# Ranking minibinder variants against a thiol reductase thioredoxin

The target is thiol reductase thioredoxin from Flavobacteriia.

Target sequence: MKRIQLLLLTSLLIASCKNSQTSKYSTEPMKVETLIGEEGETVVLGYMNRANLNTEEFMTWFQPEYDLLKIPEGWIEKHAYLAQNLQFKLFLGTWCGDTQRELGGMFKLLDALGVNENQIEMYAISESKESPLGYEKDYDIINIPTLIFLENGKENNRIVEFPVESLIEDFSKILKKEAYQDAYADF

Starting binder: MSERLRRALRRLHGLTPEEMEHVKKFAPAAEALIEKGLPVEEIRAKLERYAEKNLRFHFPPGSPTFRRVRRAMDELLEEIIADLRR

Every structure and outcome here is a computed prediction, with nothing measured in a lab.

## Design 1: A32I and N54R

For the A32I and N54R variant, we'd expect binding to be stronger than the starting binder's. On binder helix 3, N54 hydrogen-bonds to target E161, whereas R54 forms salt bridges with target D98 and E161, despite the nearby positive charge of target R101. On helix 2, the larger I32 keeps alanine's contact with target I142 and also reaches F187. Either mutation could be responsible. Both enter the template, the best design so far, on which the next is built.

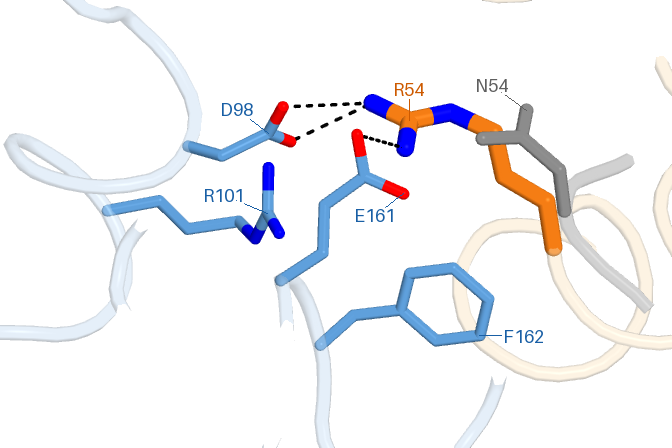
N54R, with the old side chain in gray, the new one in orange, and target D98, R101, E161 and F162 in blue. In every panel, a dashed line is a polar contact in that particular model; the text goes by what most predictions agree on, which may be fewer bonds.

## Design 2: R54I

Due to R54I, the predicted interaction is undermined. Isoleucine is short and uncharged, so it cannot replace arginine's salt bridges to target D98 and E161. That is a plausible cause, though the variant cannot be placed reliably on the target. The template keeps R54.

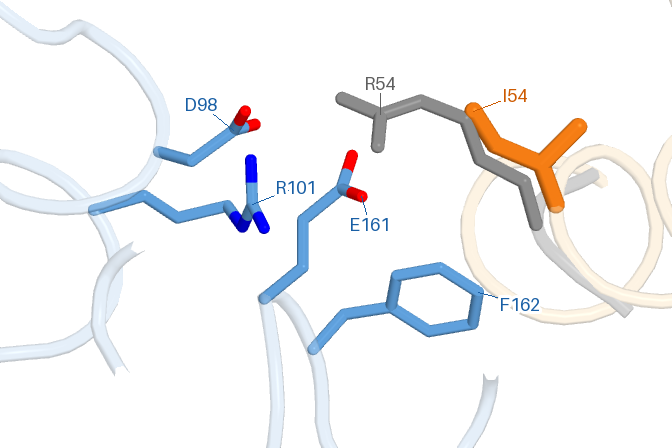
R54I beside target D98, R101, E161 and F162.

## Design 3: R49W

The sequence containing R49W is predicted to bind far more loosely. In the template, R49 on helix 3 pairs with the negative charge of target D186. Tryptophan removes the positive partner and adds a bulky ring. Either could matter, but the modelled complex is too uncertain to tell. R49 stays.

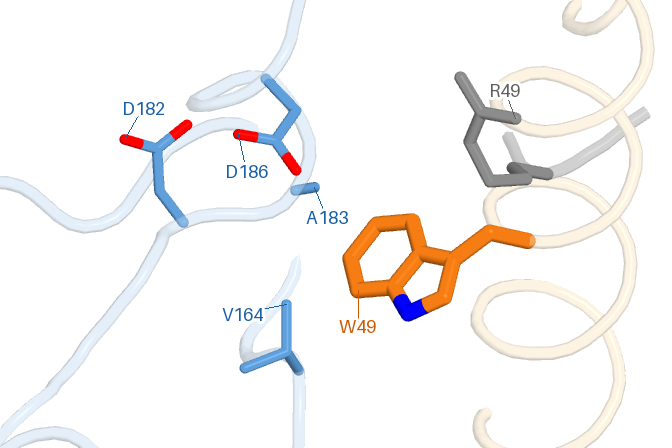
R49W with target V164, D182, A183 and D186.

## Design 4: K53F

We'd expect the K53F variant to bind more weakly than the template. K53, on helix 3, lies against target F162, hydrogen-bonds to the backbone of A183 and forms a salt bridge with D186. Phenylalanine preserves only the F162 contact, suggesting that lysine's charged tip matters. Binder Y50 also loses target F162, and binder R54 loses target D98. K53 is retained.

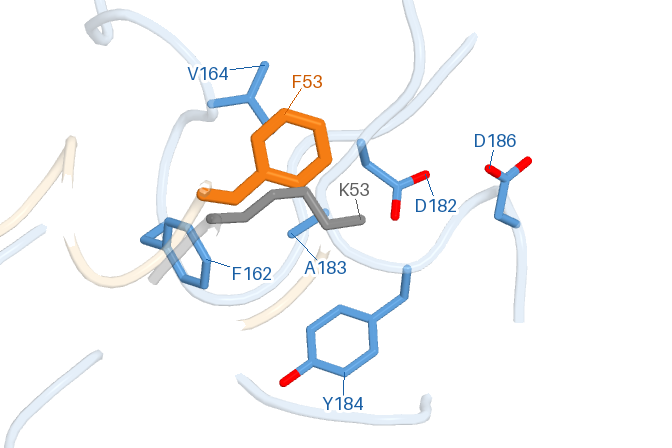
K53F near target F162, A183, Y184 and D186.

## Design 5: K25F and H58L

With K25F and H58L, the modelled interaction is reinforced. On helix 2, F25 gives up lysine's salt bridge and only grazes target D98, while L58 touches target R101 more lightly than histidine does. Binder F57 regains a contact with R101, and binder K36 loses a hydrogen bond to the backbone of target F187. These contacts do not readily explain the gain. Both mutations join the template.

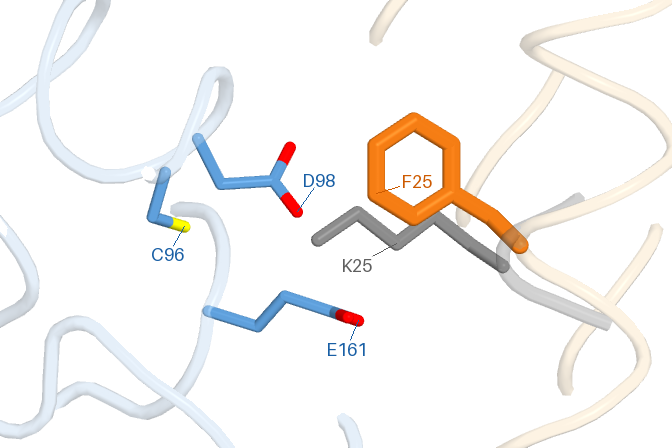
K25F with target C96, D98 and E161.

## Design 6: F57Y

The sequence containing F57Y is predicted to bind more tightly. F57, on helix 3, rests against target R101, F162 and P163. Tyrosine keeps F162 and P163 but exchanges R101 for E102, with which it both packs and forms a hydrogen bond. The added hydroxyl probably suits this boundary between nonpolar and acidic surface. Y57 is carried forward.

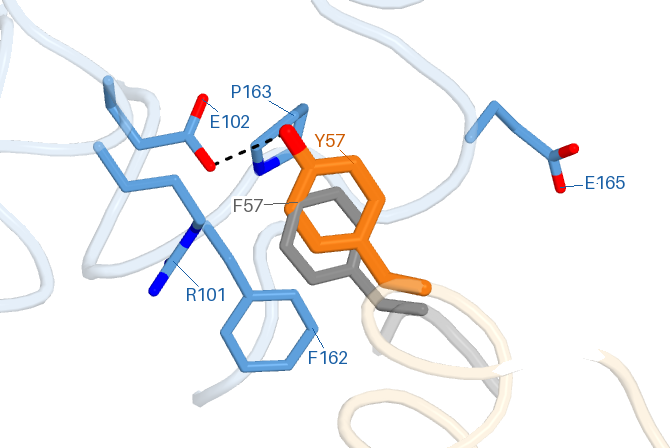
F57Y among target R101, E102, F162 and P163.

## Design 7: K46L and K53N

For the K46L and K53N variant, we'd expect far weaker binding. In the template, these helix 3 lysines hydrogen-bond to the target backbone, K46 at D186 and K53 at A183. Removing their reach and charge beside an acidic loop may be costly, but no dependable binding arrangement emerges, and their effects cannot be separated. Neither mutation is kept.

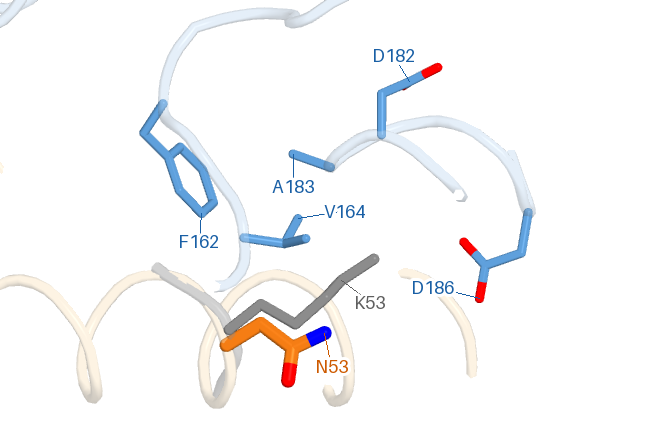
K53N, with the variant laid onto the earlier design's pose, near target F162, A183 and D186.

## Design 8: R54G

R54G undermines the computed interaction. With no side chain, glycine loses the salt bridges to target D98 and E161 and makes only faint contact with F162. Since both glycine and isoleucine fall short, the position seems to favor a long, positive side chain. R54 remains.

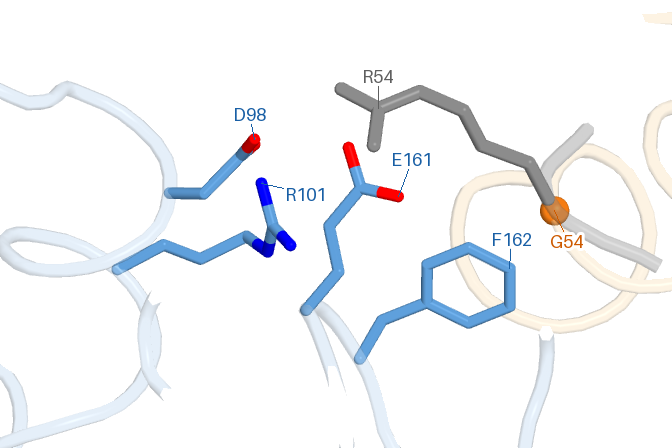
R54G facing target D98, R101, E161 and F162.

## Design 9: L33Y

The binder carrying L33Y is predicted to hold the target much more loosely. Leucine and tyrosine both sit against target F187 from helix 2, but with tyrosine, binder A29 loses its own contact with that ring. The larger side chain may disturb a close fit. The template keeps L33.

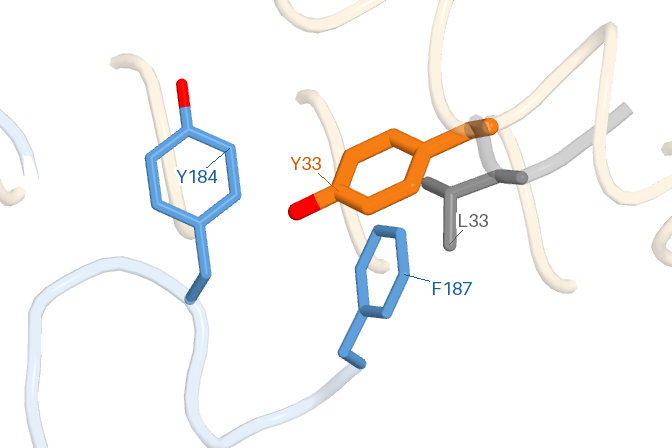
L33Y next to target Y184 and F187.

## Design 10: L47A and Y50R

With L47A and Y50R, we'd expect binding to be far weaker than the template's. On helix 3, R50 replaces tyrosine's hydrogen bond to target E161 with a salt bridge and still meets Y184 and F187, but loses F162. Position 47 has no consistent target contact with either side chain, though alanine could weaken the binder's own packing. Whichever is responsible, a new salt bridge does not guarantee a better design. Both mutations are dropped.

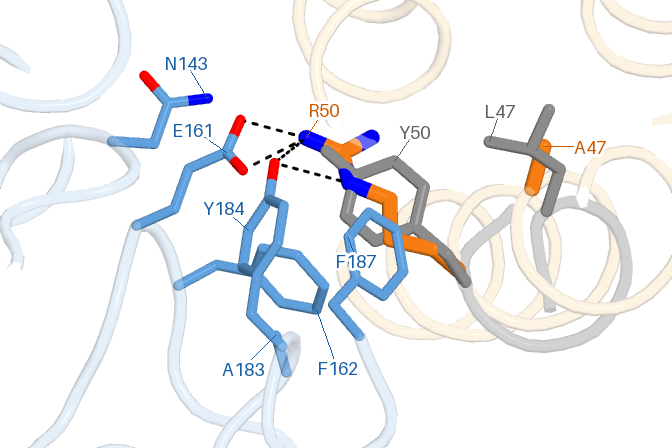
Y50R and L47A with target E161, F162, Y184 and F187.

## Design 11: K46D and L47V

Due to K46D and L47V, the predicted interaction is severely undermined. K46 touches target D186 and hydrogen-bonds to its backbone, so aspartate there would bring like charges together. Valine at 47 is also less suited to a helix than leucine. These remain possibilities, since the variant's placement is uncertain. The template is unchanged.

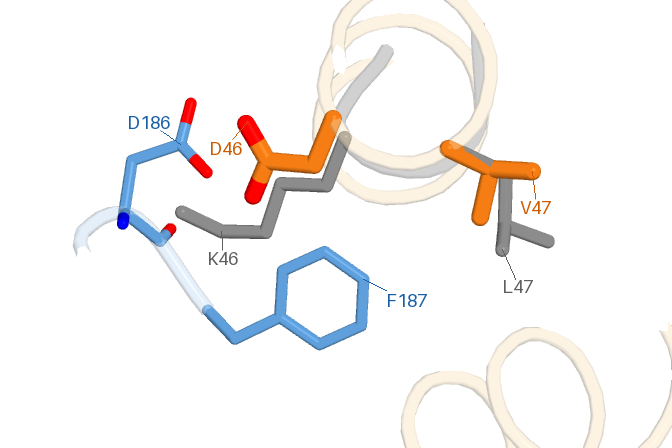
K46D and L47V, laid onto the earlier design's pose, beside target D186 and F187.

## Design 12: P28E

The sequence containing P28E is modelled as binding more tightly. Proline on helix 2 only brushes target K129 and N143, whereas glutamate forms a salt bridge with K129. The charge pair probably helps, and removing proline may also steady the helix. Binder I32 loses contact with target I142, evidently a tolerable cost. E28 enters the template.

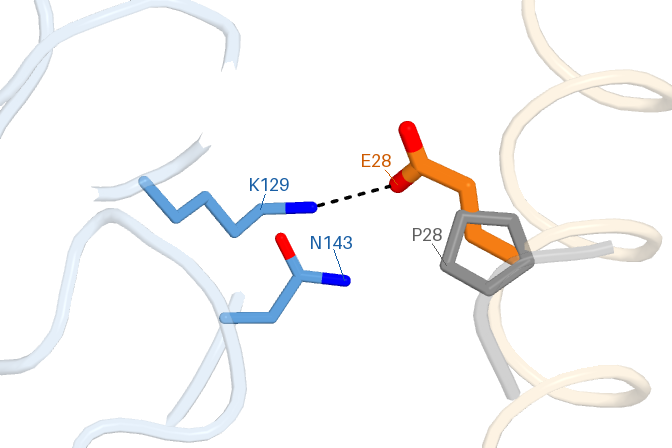
P28E with target K129 and N143.

## Design 13: Y57N

For the Y57N variant, we'd expect much weaker binding. Y57 hydrogen-bonds to target E102 and lies across E102, F162, P163 and S166. Asparagine reaches only P163. A polar group alone appears insufficient without the ring's length and broad surface. Y57 stays.

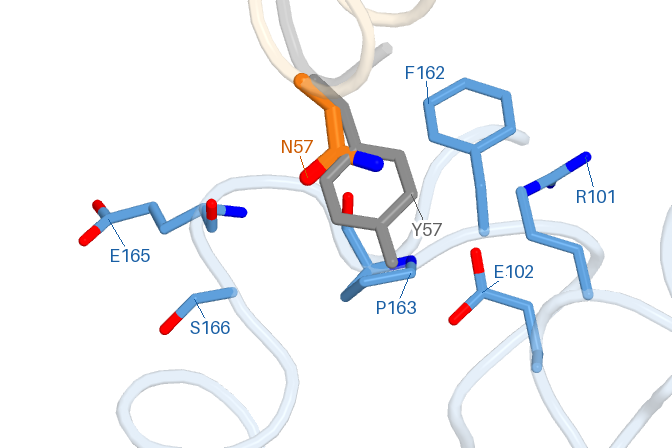
Y57N among target E102, F162, P163 and S166.

## Design 14: E28D

E28D leaves the predicted interaction essentially undisturbed. The shorter aspartate still pairs with target K129 and adds a hydrogen bond to N143, while binder K36 stops packing against target F187. Negative charge seems to matter more here than exact length. With no clear gain, the template keeps E28.

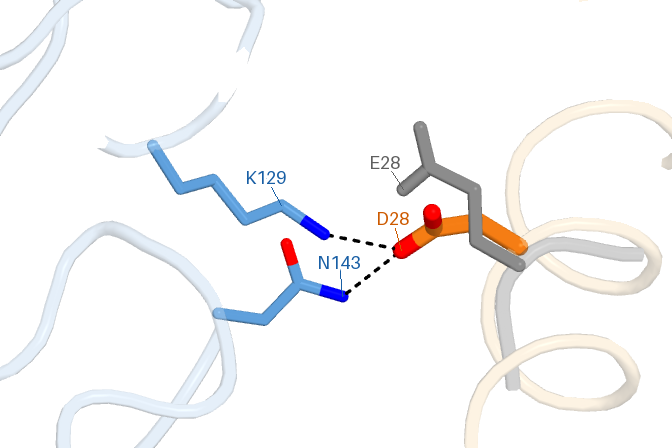
E28D beside target K129 and N143.

## Design 15: L33M

The sequence containing L33M is expected to bind far more loosely. Methionine still contacts target F187, and binder I32 regains target I142. However, binder K36 loses its hydrogen bond to the F187 backbone, binder K53 loses its salt bridge to target D186, and binder E28 approaches the similarly charged target E161. As with tyrosine, touching F187 is not enough, so leucine's particular shape may matter. L33 remains.

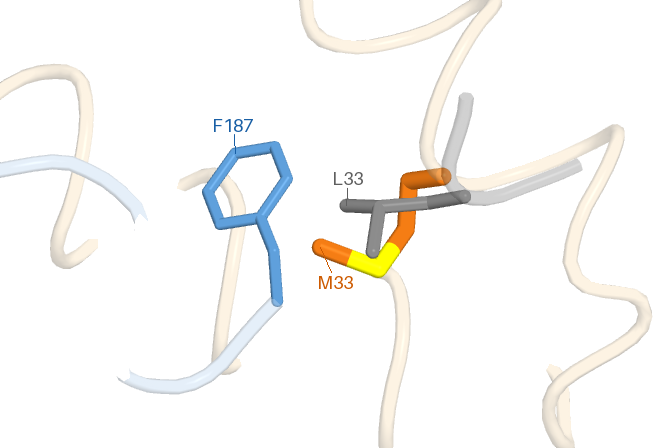
L33M against target F187.

## Design 16: Y50E

We'd expect the Y50E variant to bind far more weakly than the template. Y50 hydrogen-bonds to target E161 and nestles among the aromatic F162, Y184 and F187. Glutamate would remove the ring and put a negative charge near E161, a likely explanation even without a trustworthy model of the complex. Y50 is retained.

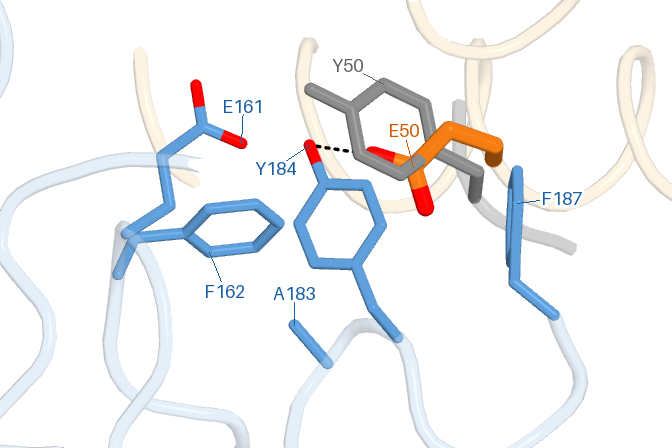
Y50E among target E161, F162, Y184 and F187.

## Design 17: F25K

Due to F25K, the computed interaction is reinforced. Phenylalanine merely rests against target D98. Lysine, the starting residue, now forms salt bridges with target D98 and E161 and hydrogen-bonds to N143, apparently outweighing its closeness to the positive K129. Binder Y50 also gains packing against E161. This hints that H58L supplies the gain in design 5, although it is never tested alone and the template has since changed. K25 is kept.

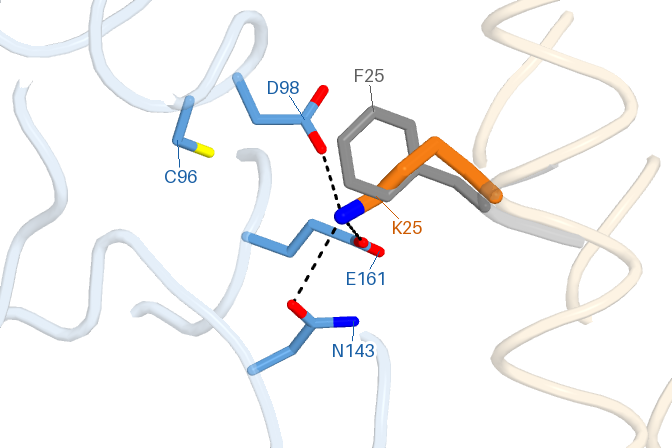
F25K with target C96, D98, N143 and E161.

## The top-ranked design

Design 17 ranks highest, with predicted binding far stronger than the starting binder's. It differs from that sequence by P28E, A32I, N54R, F57Y and H58L.

Final binder: MSERLRRALRRLHGLTPEEMEHVKKFAEAAEILIEKGLPVEEIRAKLERYAEKRLRYLFPPGSPTFRRVRRAMDELLEEIIADLRR

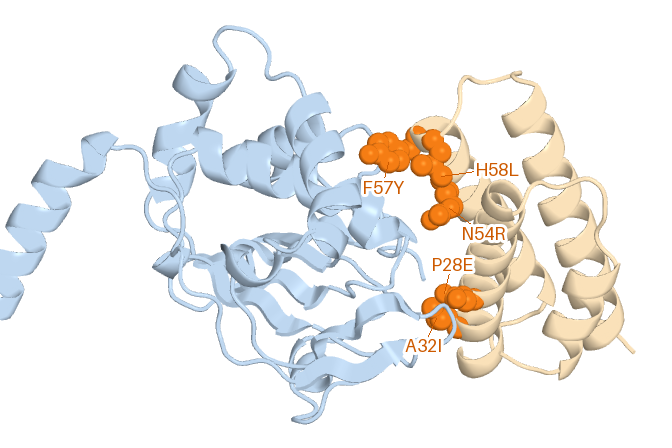
The final complex, with the target in pale blue, the binder in pale orange, and side chains that differ from the start as orange spheres.

## What this target wants from a binder

The predictions favor long, positive side chains facing the target's acidic residues. Binder K25 and R54 pair with target D98 and E161, binder R49 and K53 pair with target D186, and binder K36 and K46 hydrogen-bond to the backbone at the target's C-terminal end. Binder position 28 faces target K129 and prefers the opposite charge, as either glutamate or aspartate.

They also favor tyrosine at binder positions 50 and 57, where each ring meets target F162 and each side chain hydrogen-bonds to a target glutamate, E161 and E102 respectively. Binder A29, I32 and L33 give target F187 a nonpolar surface to rest on, and binder L58 lies against target R101.

The changes to avoid are removing the positive charges on helix 3, replacing either tyrosine with a smaller polar residue, and exchanging L33 for tyrosine or methionine. Binder K46 and L47 are best left alone too, although the evidence for them comes only from paired mutations.